# Exploring a minibinder's interface with an HDIG domain-containing protein

The target is an HDIG domain-containing protein from the DPANN group, or possibly one domain of it.

Target sequence: MISEKEAVELLRKHADSEESFQRVLAHARAVQRIAVRIARRVKGVDMGVIKIGSLLHDIGRFRCCPGKYSFKHGLIGAEMLRGEGLDKFADIAERHLGAGITKMDVKEQCMGLPERDFVPVTKEEKIITHADNLVKGDKEIGIKEAVERYRKEIGDETAGRVRKLWKDVERMMSQTI

Starting binder sequence: MSRKQRLMKGLNALSDIYVIYMVNRGLSEAELKKLMSKEIKEASEIFGMPAEEVAEMVFKALKKGSPDAFKKLMEEFEERFKKL

Co-folded model of the target and the binder:
């Protein structure tokens, strides 16, 4: 598995500018801190995957136009990571948006993604996705603010899925010892 | 197809143009236009303007070298759609 130093250099290699690199890295570090905090309380997680997956999850932002319609950065990031031979981290990247994007979402909303599920499955994927929802820019926010943000920006159904992911992660932590 | 879905298809075509450009920045404009031809045509149909005009606007924004320039272009296309 690549090191944290190697992961940061991979972000730098693919960054379209120094400003973009610093912005993505700062966000990734905030996600990493939260994901590690959660993962310490969860049985059967690979801490290396948590640390590196958090750092790399947004690498696709270096190739995608910013804005409210930038949801393709997960798929693009996954393609970049598979090109580097980092398939496990590619899976994390393509599954990290909101609480995941279903095949039905892709079809009904004409999202322009392949018609398949992009939903977190593993404990690591769920923890990183949930941690990502708790970060705005490089600042941690609370779950109430995170859910409300998704409700306003996308809708009630997505907000409900984000809340359910939170509850799933809470259950994982309650099974600690 | 709903009006919202049609807008989404148009914006996805523009988003894909940006990705194609960023991945293939070393290619000539002629080569890039060939790679983007389907996306340019789809944007042309959805936003109600000639494909040549779409290509001109897109490459003008891309050549500025700023993600914000292309973001503003996408917003302009969205506003155009609202008037159709």
């Amino acid at each position: 598995m690549i090191s944290e130093k190697e992961a940061v250099e991979l972000l730098r290699k693919h960054a379209d500018s120094e400003e973009s690199f610093q912005r993505v890295l700062a966000h990734a570090r905030a996600v990493q801190r939260i994901a590690v905090r959660i993962a310490r309380r969860v049985k059967g997680v690979d801490m290396g995957v948590i640390k590196i997956g958090s750092l790399l999850h947004d690498i696709g932002r270096f190739r995608c136009c910013p804005g409210k319609y930038s949801f393709k950065h997960g798929l693009i990031g996954a393609e970049m990571l598979r090109g580097e031979g980092l398939d496990k981290f590619a899976d994390i990247a393509e599954r990290h948006l909101g609480a995941g994007i279903t095949k039905m979402d892709v079809k009904e909303q004409c999202m322009g993604l392949p018609e398949r599920d992009f939903v977190p499955v593993t404990k690591e994927e769920k923890i990183i996705t949930h941690a990502d929802n708790l970060v705005k820019g490089d600042k941690e926010i609370g779950i109430k603010e995170a859910v409300e943000r998704y409700r306003k920006e996308i809708g009630d159904e997505t907000a409900g899925r984000v809340r359910k992911l939170w509850k799933d992660v809470e259950r994982m932590m309650s099974q600690t010892i | 197809m709903s009006r919202k879905q049609r807008l989404m298809k148009g914006l996805n075509a523009l988003s894909d143009i940006y990705v194609i450009y960023m991945v293939n920045r070393g290619l000539s404009e002629a080569e890039l236009k060939k790679l983007m031809s389907k996306e340019i045509k789809e944007a042309s149909e959805i936003f109600g303007m000639p494909a040549e005009e779409v290509a001109e606007m897109v490459f003008k924004a891309l050549k500025k070298g700023s993600p914000d320039a292309f973001k503003k272009l996408m917003e302009e296309f969205e506003e155009r759609f609202k008037k159709l």

All structures and binding effects described here are computed predictions, and none has been measured in an experiment.

## 1. Y18E, V19L and F70L

The starting binder is our baseline. On its first helix, Tyr18 rests against the target's Arg63, Cys64 and Cys65, and Val19 against Cys64 and Ile76. On its fourth helix, Phe70 meets target Cys65. What happens with Y18E, V19L and F70L?

Prediction: Affinity is far lower, and the mutant cannot be placed reliably on the target. Removing aromatic rings around target Cys65 while adding a charge may undo the packing, but no single swap can be blamed. The baseline stays.

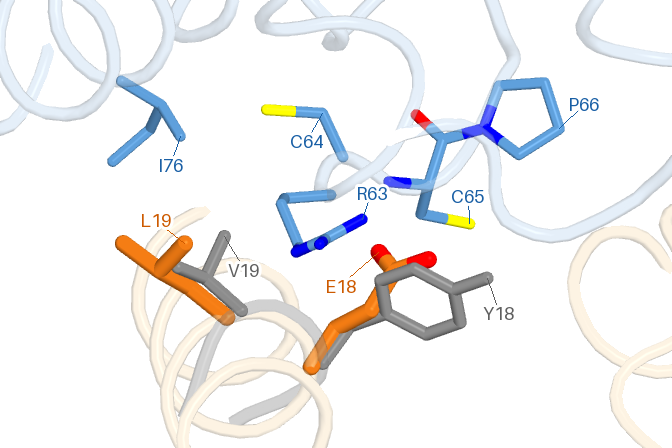
Y18E and V19L, laid onto the earlier design's pose, with old side chains gray, new ones orange, and target Arg63, Cys64, Cys65, Pro66 and Ile76 blue. The close-ups each come from a single predicted structure, whose polar contacts are dashed; the discussion ignores those that don't recur across predictions.

## 2. M8S and D68H

The binder's Met8, in helix 1, lies against the rings of target Tyr69 and Phe71, while its Asp68, in helix 4, only grazes target Pro66. How do M8S and D68H fare?

Prediction: The mutant has lower affinity and is set aside. Ser8 hydrogen-bonds to target Tyr69 and the backbone of Gln109 and Cys110, while His68 has no lasting contact. Target Tyr69 gains packing from binder Asn12 but loses its hydrogen bond with binder Glu78. The new polar contacts probably fail to replace methionine's nonpolar fit.

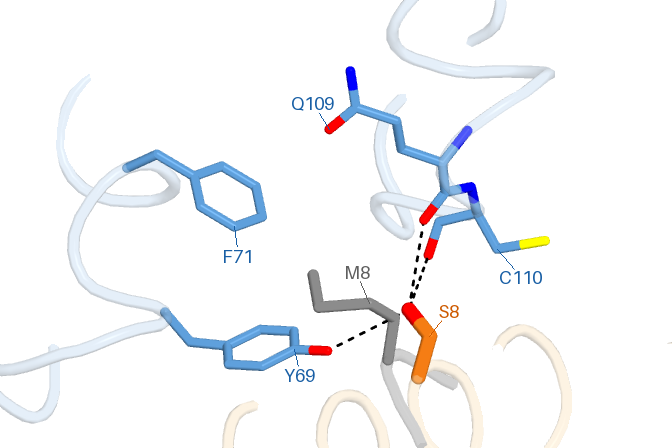
M8S beside target Tyr69, Phe71, Gln109 and Cys110.

## 3. M8F and P67M

Binder Met8 touches target Tyr69 and Phe71, and binder Pro67, in helix 4, sits against target Pro66. What should we expect from M8F with P67M?

Prediction: Affinity falls steeply, and no reliable bound arrangement emerges, so we keep the baseline. A rigid phenyl ring may fit poorly where methionine can bend, or losing proline may alter helix 4. There are no contacts to settle the matter.

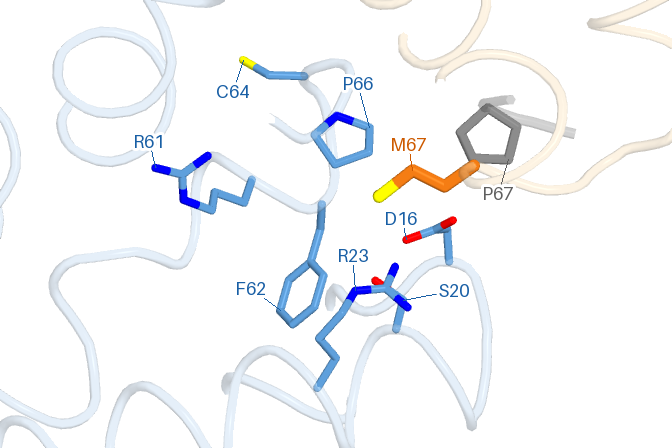
P67M with nearby target residues, including Arg61, Phe62, Cys64 and Pro66.

## 4. K9I and V19T

In binder helix 1, Lys9 leans on target Cys110, and Val19 on target Cys64 and Ile76. What comes of K9I and V19T, which remove a charge and add a hydroxyl?

Prediction: Affinity is higher, and this mutant becomes the baseline. Ile9 keeps the contact with target Cys110. Thr19 still meets target Ile76 and now hydrogen-bonds to the backbone of Arg63. Threonine plausibly helps by adding a bond within valine's dimensions, though isoleucine could also contribute.

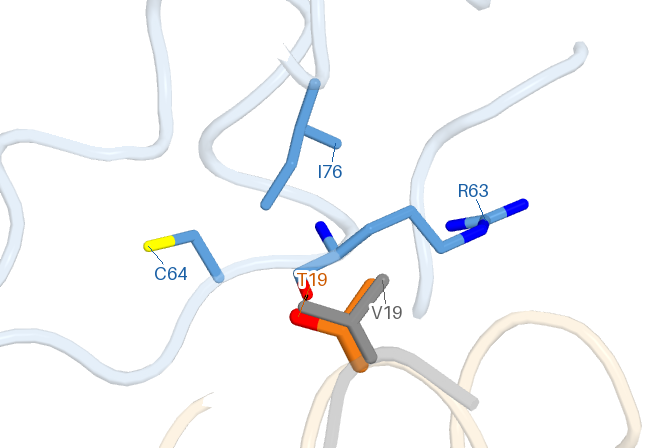
V19T among target Arg63, Cys64 and Ile76.

## 5. S2T, N12S and V23T

The binder's Ser2 sits in a loop with no regular target partner. In its helix 1, Asn12 hydrogen-bonds to the backbone of target Cys110 and Met111, and Val23 touches target Arg63. Where do S2T, N12S and V23T take us?

Prediction: They lead to higher affinity, and all three are carried forward. Ser12 hydrogen-bonds to target Lys72, Thr23 only brushes target Arg63, and Thr2 stays unengaged. The new partner at position 12 is a plausible cause, but that swap is not tested alone.

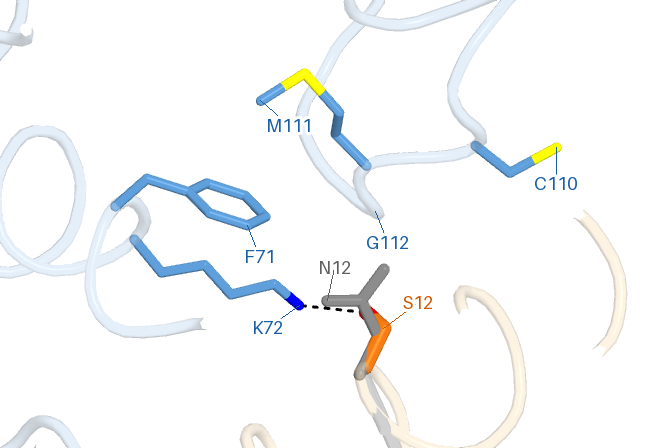
N12S near target Phe71, Lys72, Cys110, Met111 and Gly112.

## 6. Q5W and K71V

Binder Gln5, in helix 1, hydrogen-bonds to the backbone of target Glu108 and touches Cys110. Binder Lys71, in helix 4, lies along target Pro66 and Gly67. How does the interface respond to Q5W and K71V?

Prediction: Affinity is much lower, so neither swap stays. Trp5 merely skims target Lys107, Val71 reaches only target Pro66, and binder Ile9 loses target Cys110. The bulky indole apparently cannot take over the job of glutamine's slender amide, and valine's short reach may add to the cost.

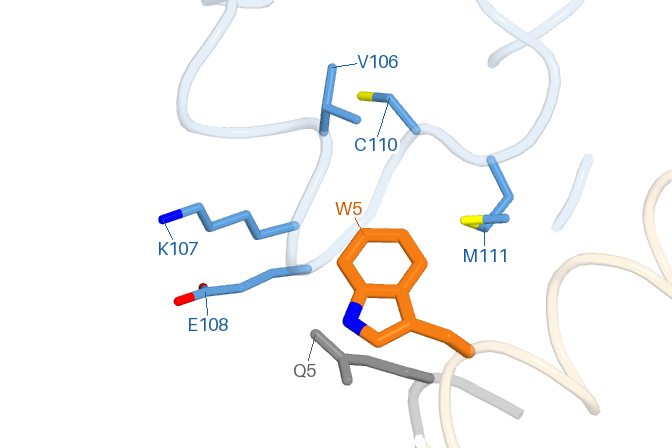
Q5W with the target stretch that includes Lys107, Glu108 and Cys110.

## 7. Q5Y and M8D

Binder Gln5 holds the backbone of target Glu108, and in this baseline binder Met8 touches target Tyr69 and Cys110. What if we make Q5Y and M8D?

Prediction: A large drop in affinity leaves the baseline in place. Both new residues touch target Cys110, but the Glu108 bond is gone. Asp8 hydrogen-bonds to target Tyr69, which gains binder Ser12 and Ser15 as neighbours and loses binder Met74. The missing bond and the cost of stripping water from aspartate likely outweigh these gains.

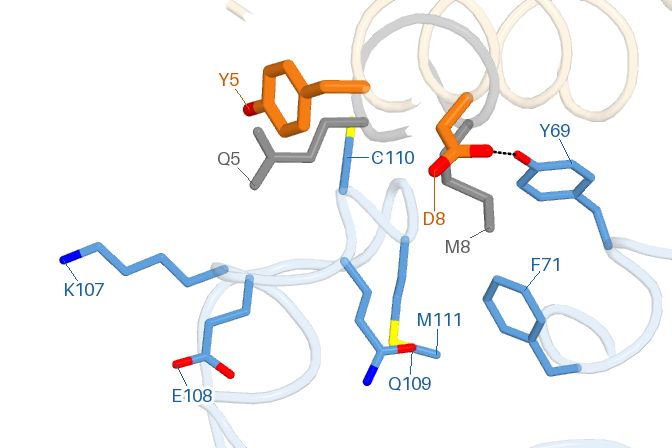
M8D and Q5Y near target Tyr69, Phe71, Glu108 and Cys110.

## 8. L11M and F59M

Leu11, in binder helix 1, presses on target Tyr69. Phe59, in binder helix 3, has no persistent contact with the target. What does methionine at both sites, L11M and F59M, do?

Prediction: Affinity rises, giving us a new baseline. Met11 stays on target Tyr69, and Met59 remains off the interface. Binder Ser12 gains a hydrogen bond to the backbone of target Met111, and binder Glu78 settles against Tyr69, although binder Met8 leaves target Cys110. Flexible Met11 may let its neighbours seat better, but Met59 could act through the fold.

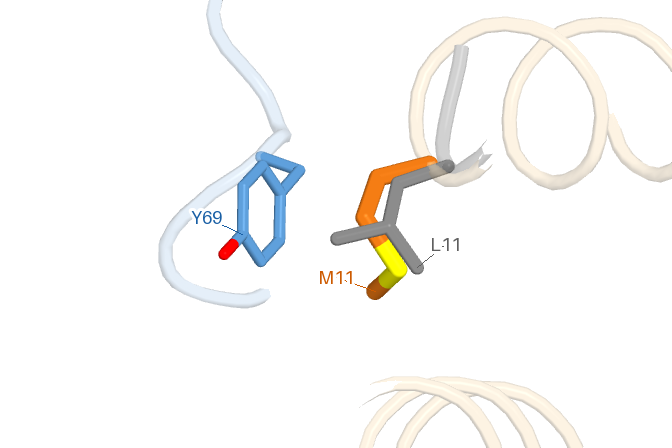
L11M next to target Tyr69.

## 9. Q5M and F70S

Recall that binder Gln5 bonds to the backbone of target Glu108, and binder Phe70 covers target Cys65. What follows from Q5M and F70S?

Prediction: Affinity ends up far lower, and we discard the pair. Met5 touches target Cys110 without the Glu108 bond, and Ser70 meets target Pro66 instead of Cys65. Binder Pro67 and Lys71 lose contacts on that loop, while binder Met8 and Tyr18 gain some packing. Losing either the amide or the ring could explain the drop.

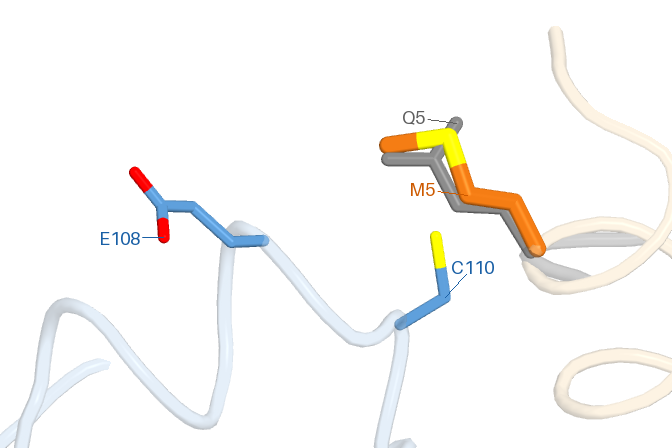
Q5M beside target Glu108 and Cys110.

## 10. T23N and K33L

Binder Thr23 makes only glancing contact with target Arg63, and Lys33, in binder helix 2, has no stable target partner. What is the effect of T23N with K33L?

Prediction: Affinity is about the same, and the baseline stands. Asn23 forms a hydrogen bond to target Arg63, while Leu33 stays out of contact. A bond at the interface's edge may simply replace one with water.

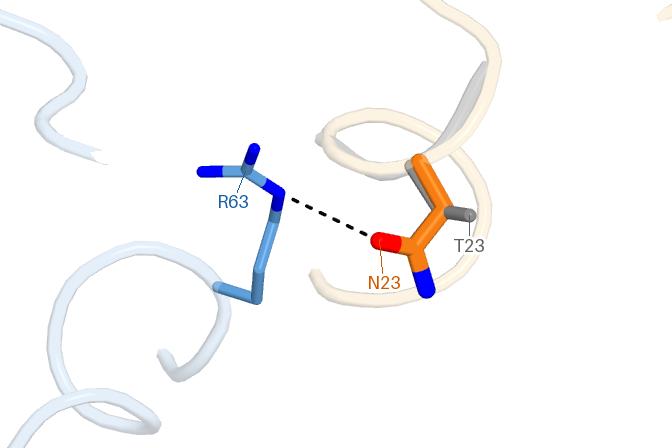
T23N alongside target Arg63.

## 11. T19L, T23W and K71Y

Binder Thr19 bonds to the backbone of target Arg63, a residue that binder Thr23 just grazes. Binder Lys71 spans target Pro66 and Gly67. How do the larger side chains of T19L, T23W and K71Y compare?

Prediction: They give much lower affinity and are dropped. Leu19 touches target Arg63 and Ile76, Trp23 touches target Arg63 and Met80, and Tyr71 keeps lysine's partners. However, the bonds from binder positions 19 and 12 to the target backbone disappear, which suggests that added bulk does not make up for them.

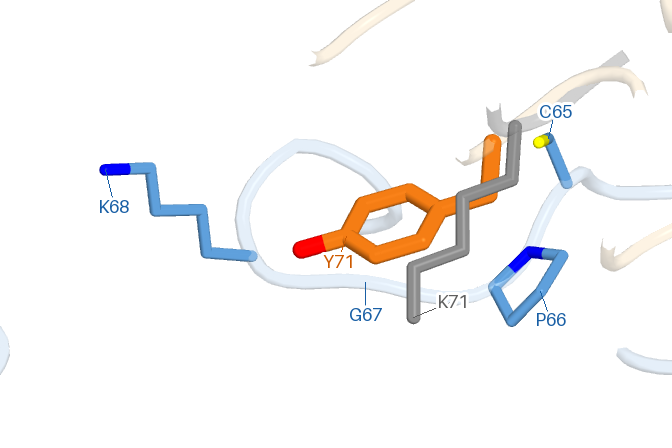
K71Y by target Cys65, Pro66, Gly67 and Lys68.

## 12. Q5H and P67I

Binder Gln5 engages the backbone of target Glu108, and binder Pro67 rests on target Pro66. Which way do Q5H and P67I move things?

Prediction: Affinity is lower, so the baseline holds. His5 preserves the hydrogen bond and lies along target Glu108, Gln109 and Cys110, and Ile67 still meets target Pro66. The cost may arise elsewhere, since binder Ser12 loses its bond to target Met111 and binder Lys71 loses target Gly67.

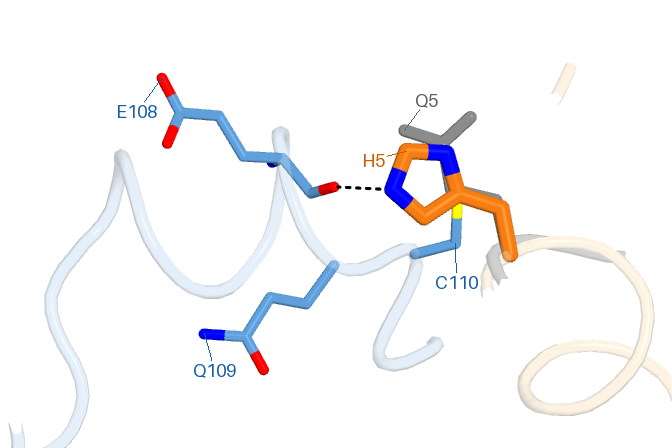
Q5H with target Glu108, Gln109 and Cys110.

## 13. M11W and S12Y

Binder Met11 sits against target Tyr69, while binder Ser12 bonds to target Lys72 and the backbone of Met111. What happens when M11W and S12Y put rings at both positions?

Prediction: Affinity drops sharply, and neither swap is kept. Trp11 reaches target Gly67 and Tyr69. Tyr12 bonds to the backbone of target Tyr69 but only leans on serine's former partners. Binder Met8, Lys71 and Met74 all lose contacts, as though the adjacent rings crowd their neighbours away.

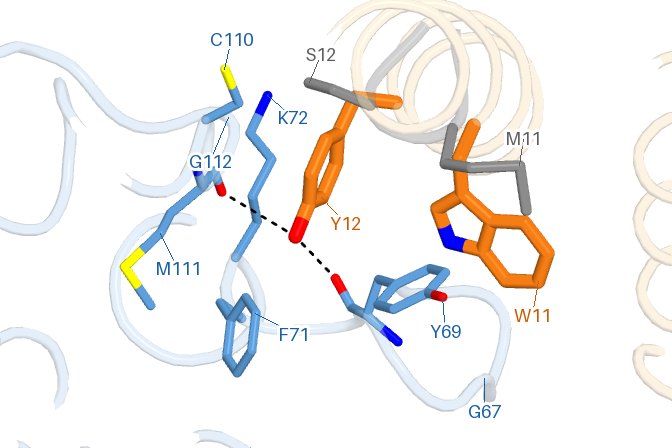
S12Y and M11W amid target Gly67, Tyr69, Phe71, Lys72 and Met111.

## 14. T23N and V58T

Binder Thr23 lightly touches target Arg63, and Val58, in binder helix 3, has no sustained target contact. What do you expect when T23N comes with V58T?

Prediction: Affinity is essentially unchanged, and so we keep the baseline. Asn23 again bonds to target Arg63, and Thr58 finds no target partner. Seeing this outcome with a different companion swap strengthens the inference that the bond adds little.

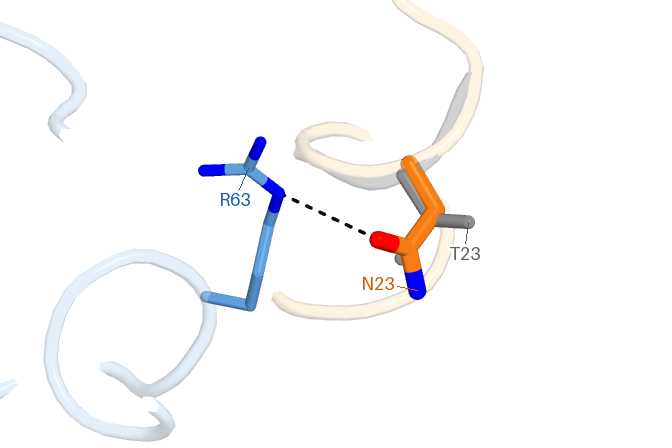
T23N and its target neighbour Arg63.

## 15. D16N, M22F and P67L

In binder helix 1, Asp16 forms a salt bridge with target Lys72, and Met22 touches the target's own Asp16 and Arg63. Binder Pro67 meets target Pro66. How do D16N, M22F and P67L play out?

Prediction: Lower affinity results, and the baseline remains. The salt bridge becomes a hydrogen bond from Asn16. Phe22 touches target Asp16 and makes a backbone hydrogen bond with Arg63, Leu67 keeps target Pro66, and binder Ser12 loses its bond to target Met111. Giving up the charge pair is one likely cost.

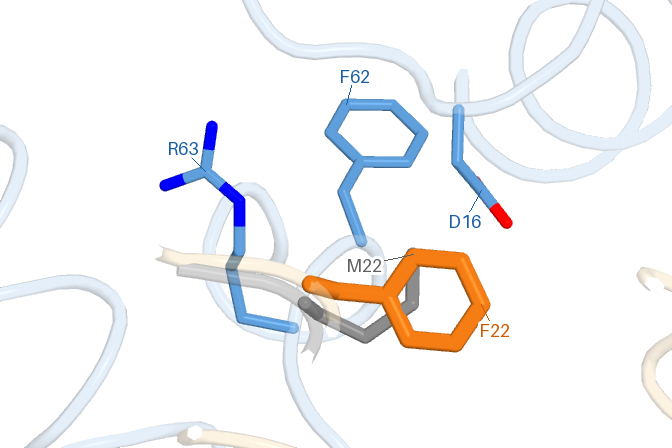
M22F near target Asp16, Phe62 and Arg63.

## 16. P67R and F70Y

The binder's Pro67 and Phe70 rest on target Pro66 and Cys65, respectively. What do a charge and a hydroxyl, from P67R and F70Y, do here?

Prediction: Affinity hardly moves, and the mutant is not adopted. Arg67 keeps target Pro66 and bonds to the backbone of target Arg61 and Cys64, but sits near the target's positive Arg23. Tyr70 scarcely reaches target Cys65. Repulsion and looser packing may cancel the new bonds.

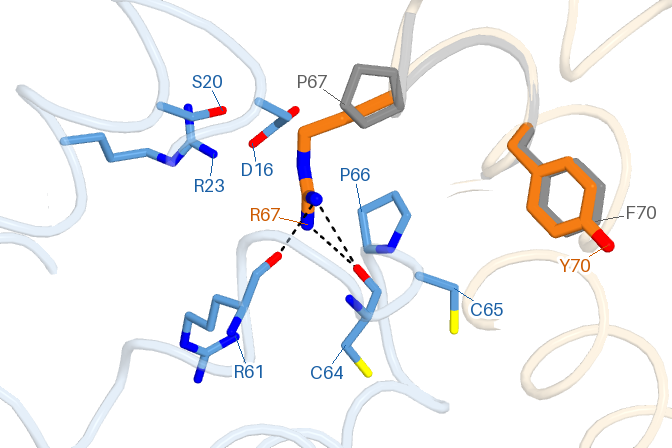
P67R and F70Y with target Arg23, Arg61, Cys64, Cys65 and Pro66.

## 17. Q5H, M8E and T19L

Binder Gln5 and Thr19 bond to the target backbone at Glu108 and Arg63, and binder Met8 lies on target Tyr69 and Phe71. What is the result of Q5H, M8E and T19L together?

Prediction: Affinity is far below that of the baseline, which we retain. His5 and Glu8 touch only target Cys110, and Leu19 meets target Arg63 and Ile76. Both backbone bonds vanish, as does the one from binder Ser12. These losses, plus a charge replacing nonpolar packing, probably account for the fall.

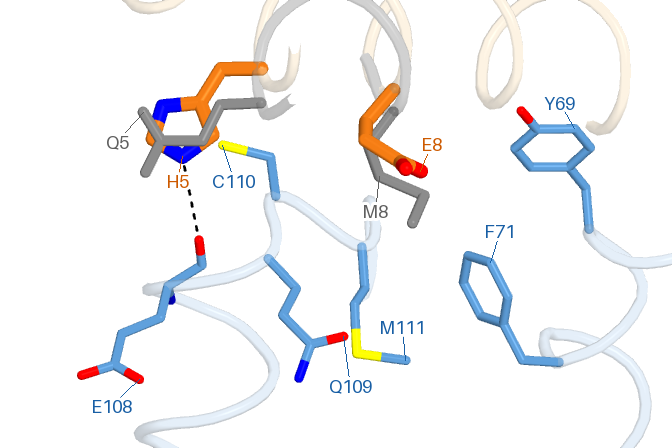
M8E and Q5H beside target Tyr69, Phe71, Glu108 and Cys110.

## 18. M11R, K71G and E78R

Binder Met11 touches target Tyr69, and binder Lys71 touches target Pro66 and Gly67. Glu78, in binder helix 4, pairs with the charge of target Lys68 and hydrogen-bonds to Tyr69. What do M11R, K71G and E78R bring?

Prediction: Affinity is much lower, and the swaps are left behind. Arg11 touches and bonds to target Tyr69, but Gly71 and Arg78 have no lasting partners, and binder Ser12 loses its bond to target Met111. Reversing the charge opposite target Lys68 is probably costly, and glycine may also loosen the helix.

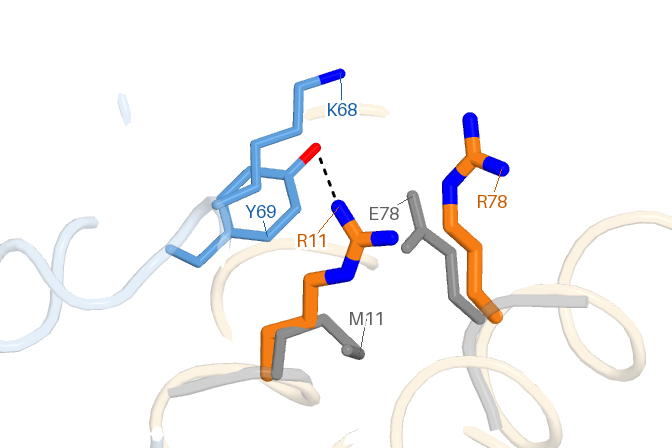
M11R and E78R with target Lys68 and Tyr69.

## What this target wants from a binder

The best design overall is mutant 8, whose predicted affinity is far higher than the starting binder's. It carries S2T, K9I, L11M, N12S, V19T, V23T and F59M.

Final binder sequence: MTRKQRLMIGMSALSDIYTIYMTNRGLSEAELKKLMSKEIKEASEIFGMPAEEVAEMVMKALKKGSPDAFKKLMEEFEERFKKL

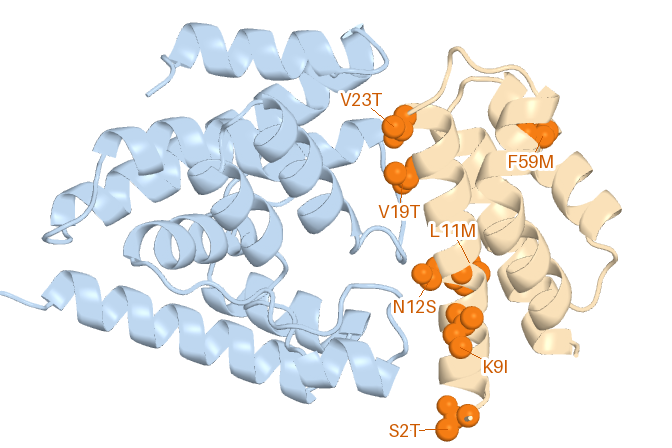
The whole final complex, with the target pale blue, the binder pale orange, and side chains that differ from the start as orange spheres.

Binder helices 1 and 4 carry the interface. Because every mutant combines swaps, the preferences at single positions are inferences.

In helix 1, the predictions favor modest polar side chains that reach the target backbone: Gln5 to Glu108, Ser12 to Met111, and Thr19 to Arg63. They also favor flexible nonpolar Met8 and Met11 around target Tyr69, with binder Ile9 against target Cys110. Along the target stretch from Arg63 to Gly67, the favored design keeps the rings of binder Tyr18 and Phe70, supported by its Met22, Pro67, Lys71 and Met74. Its acidic Asp16 and Glu78 answer target Lys72 and Lys68.

Predicted affinity is lower in mutants that replace binder Gln5 or Met8, put leucine at 19, place large rings at 11 and 12, or give up either salt bridge. Extra hydrogen bonds from positions 23 and 67 bring no clear gain. Overall, the predictions favor preserving the backbone bonds, charge pairs and close packing over adding bulk.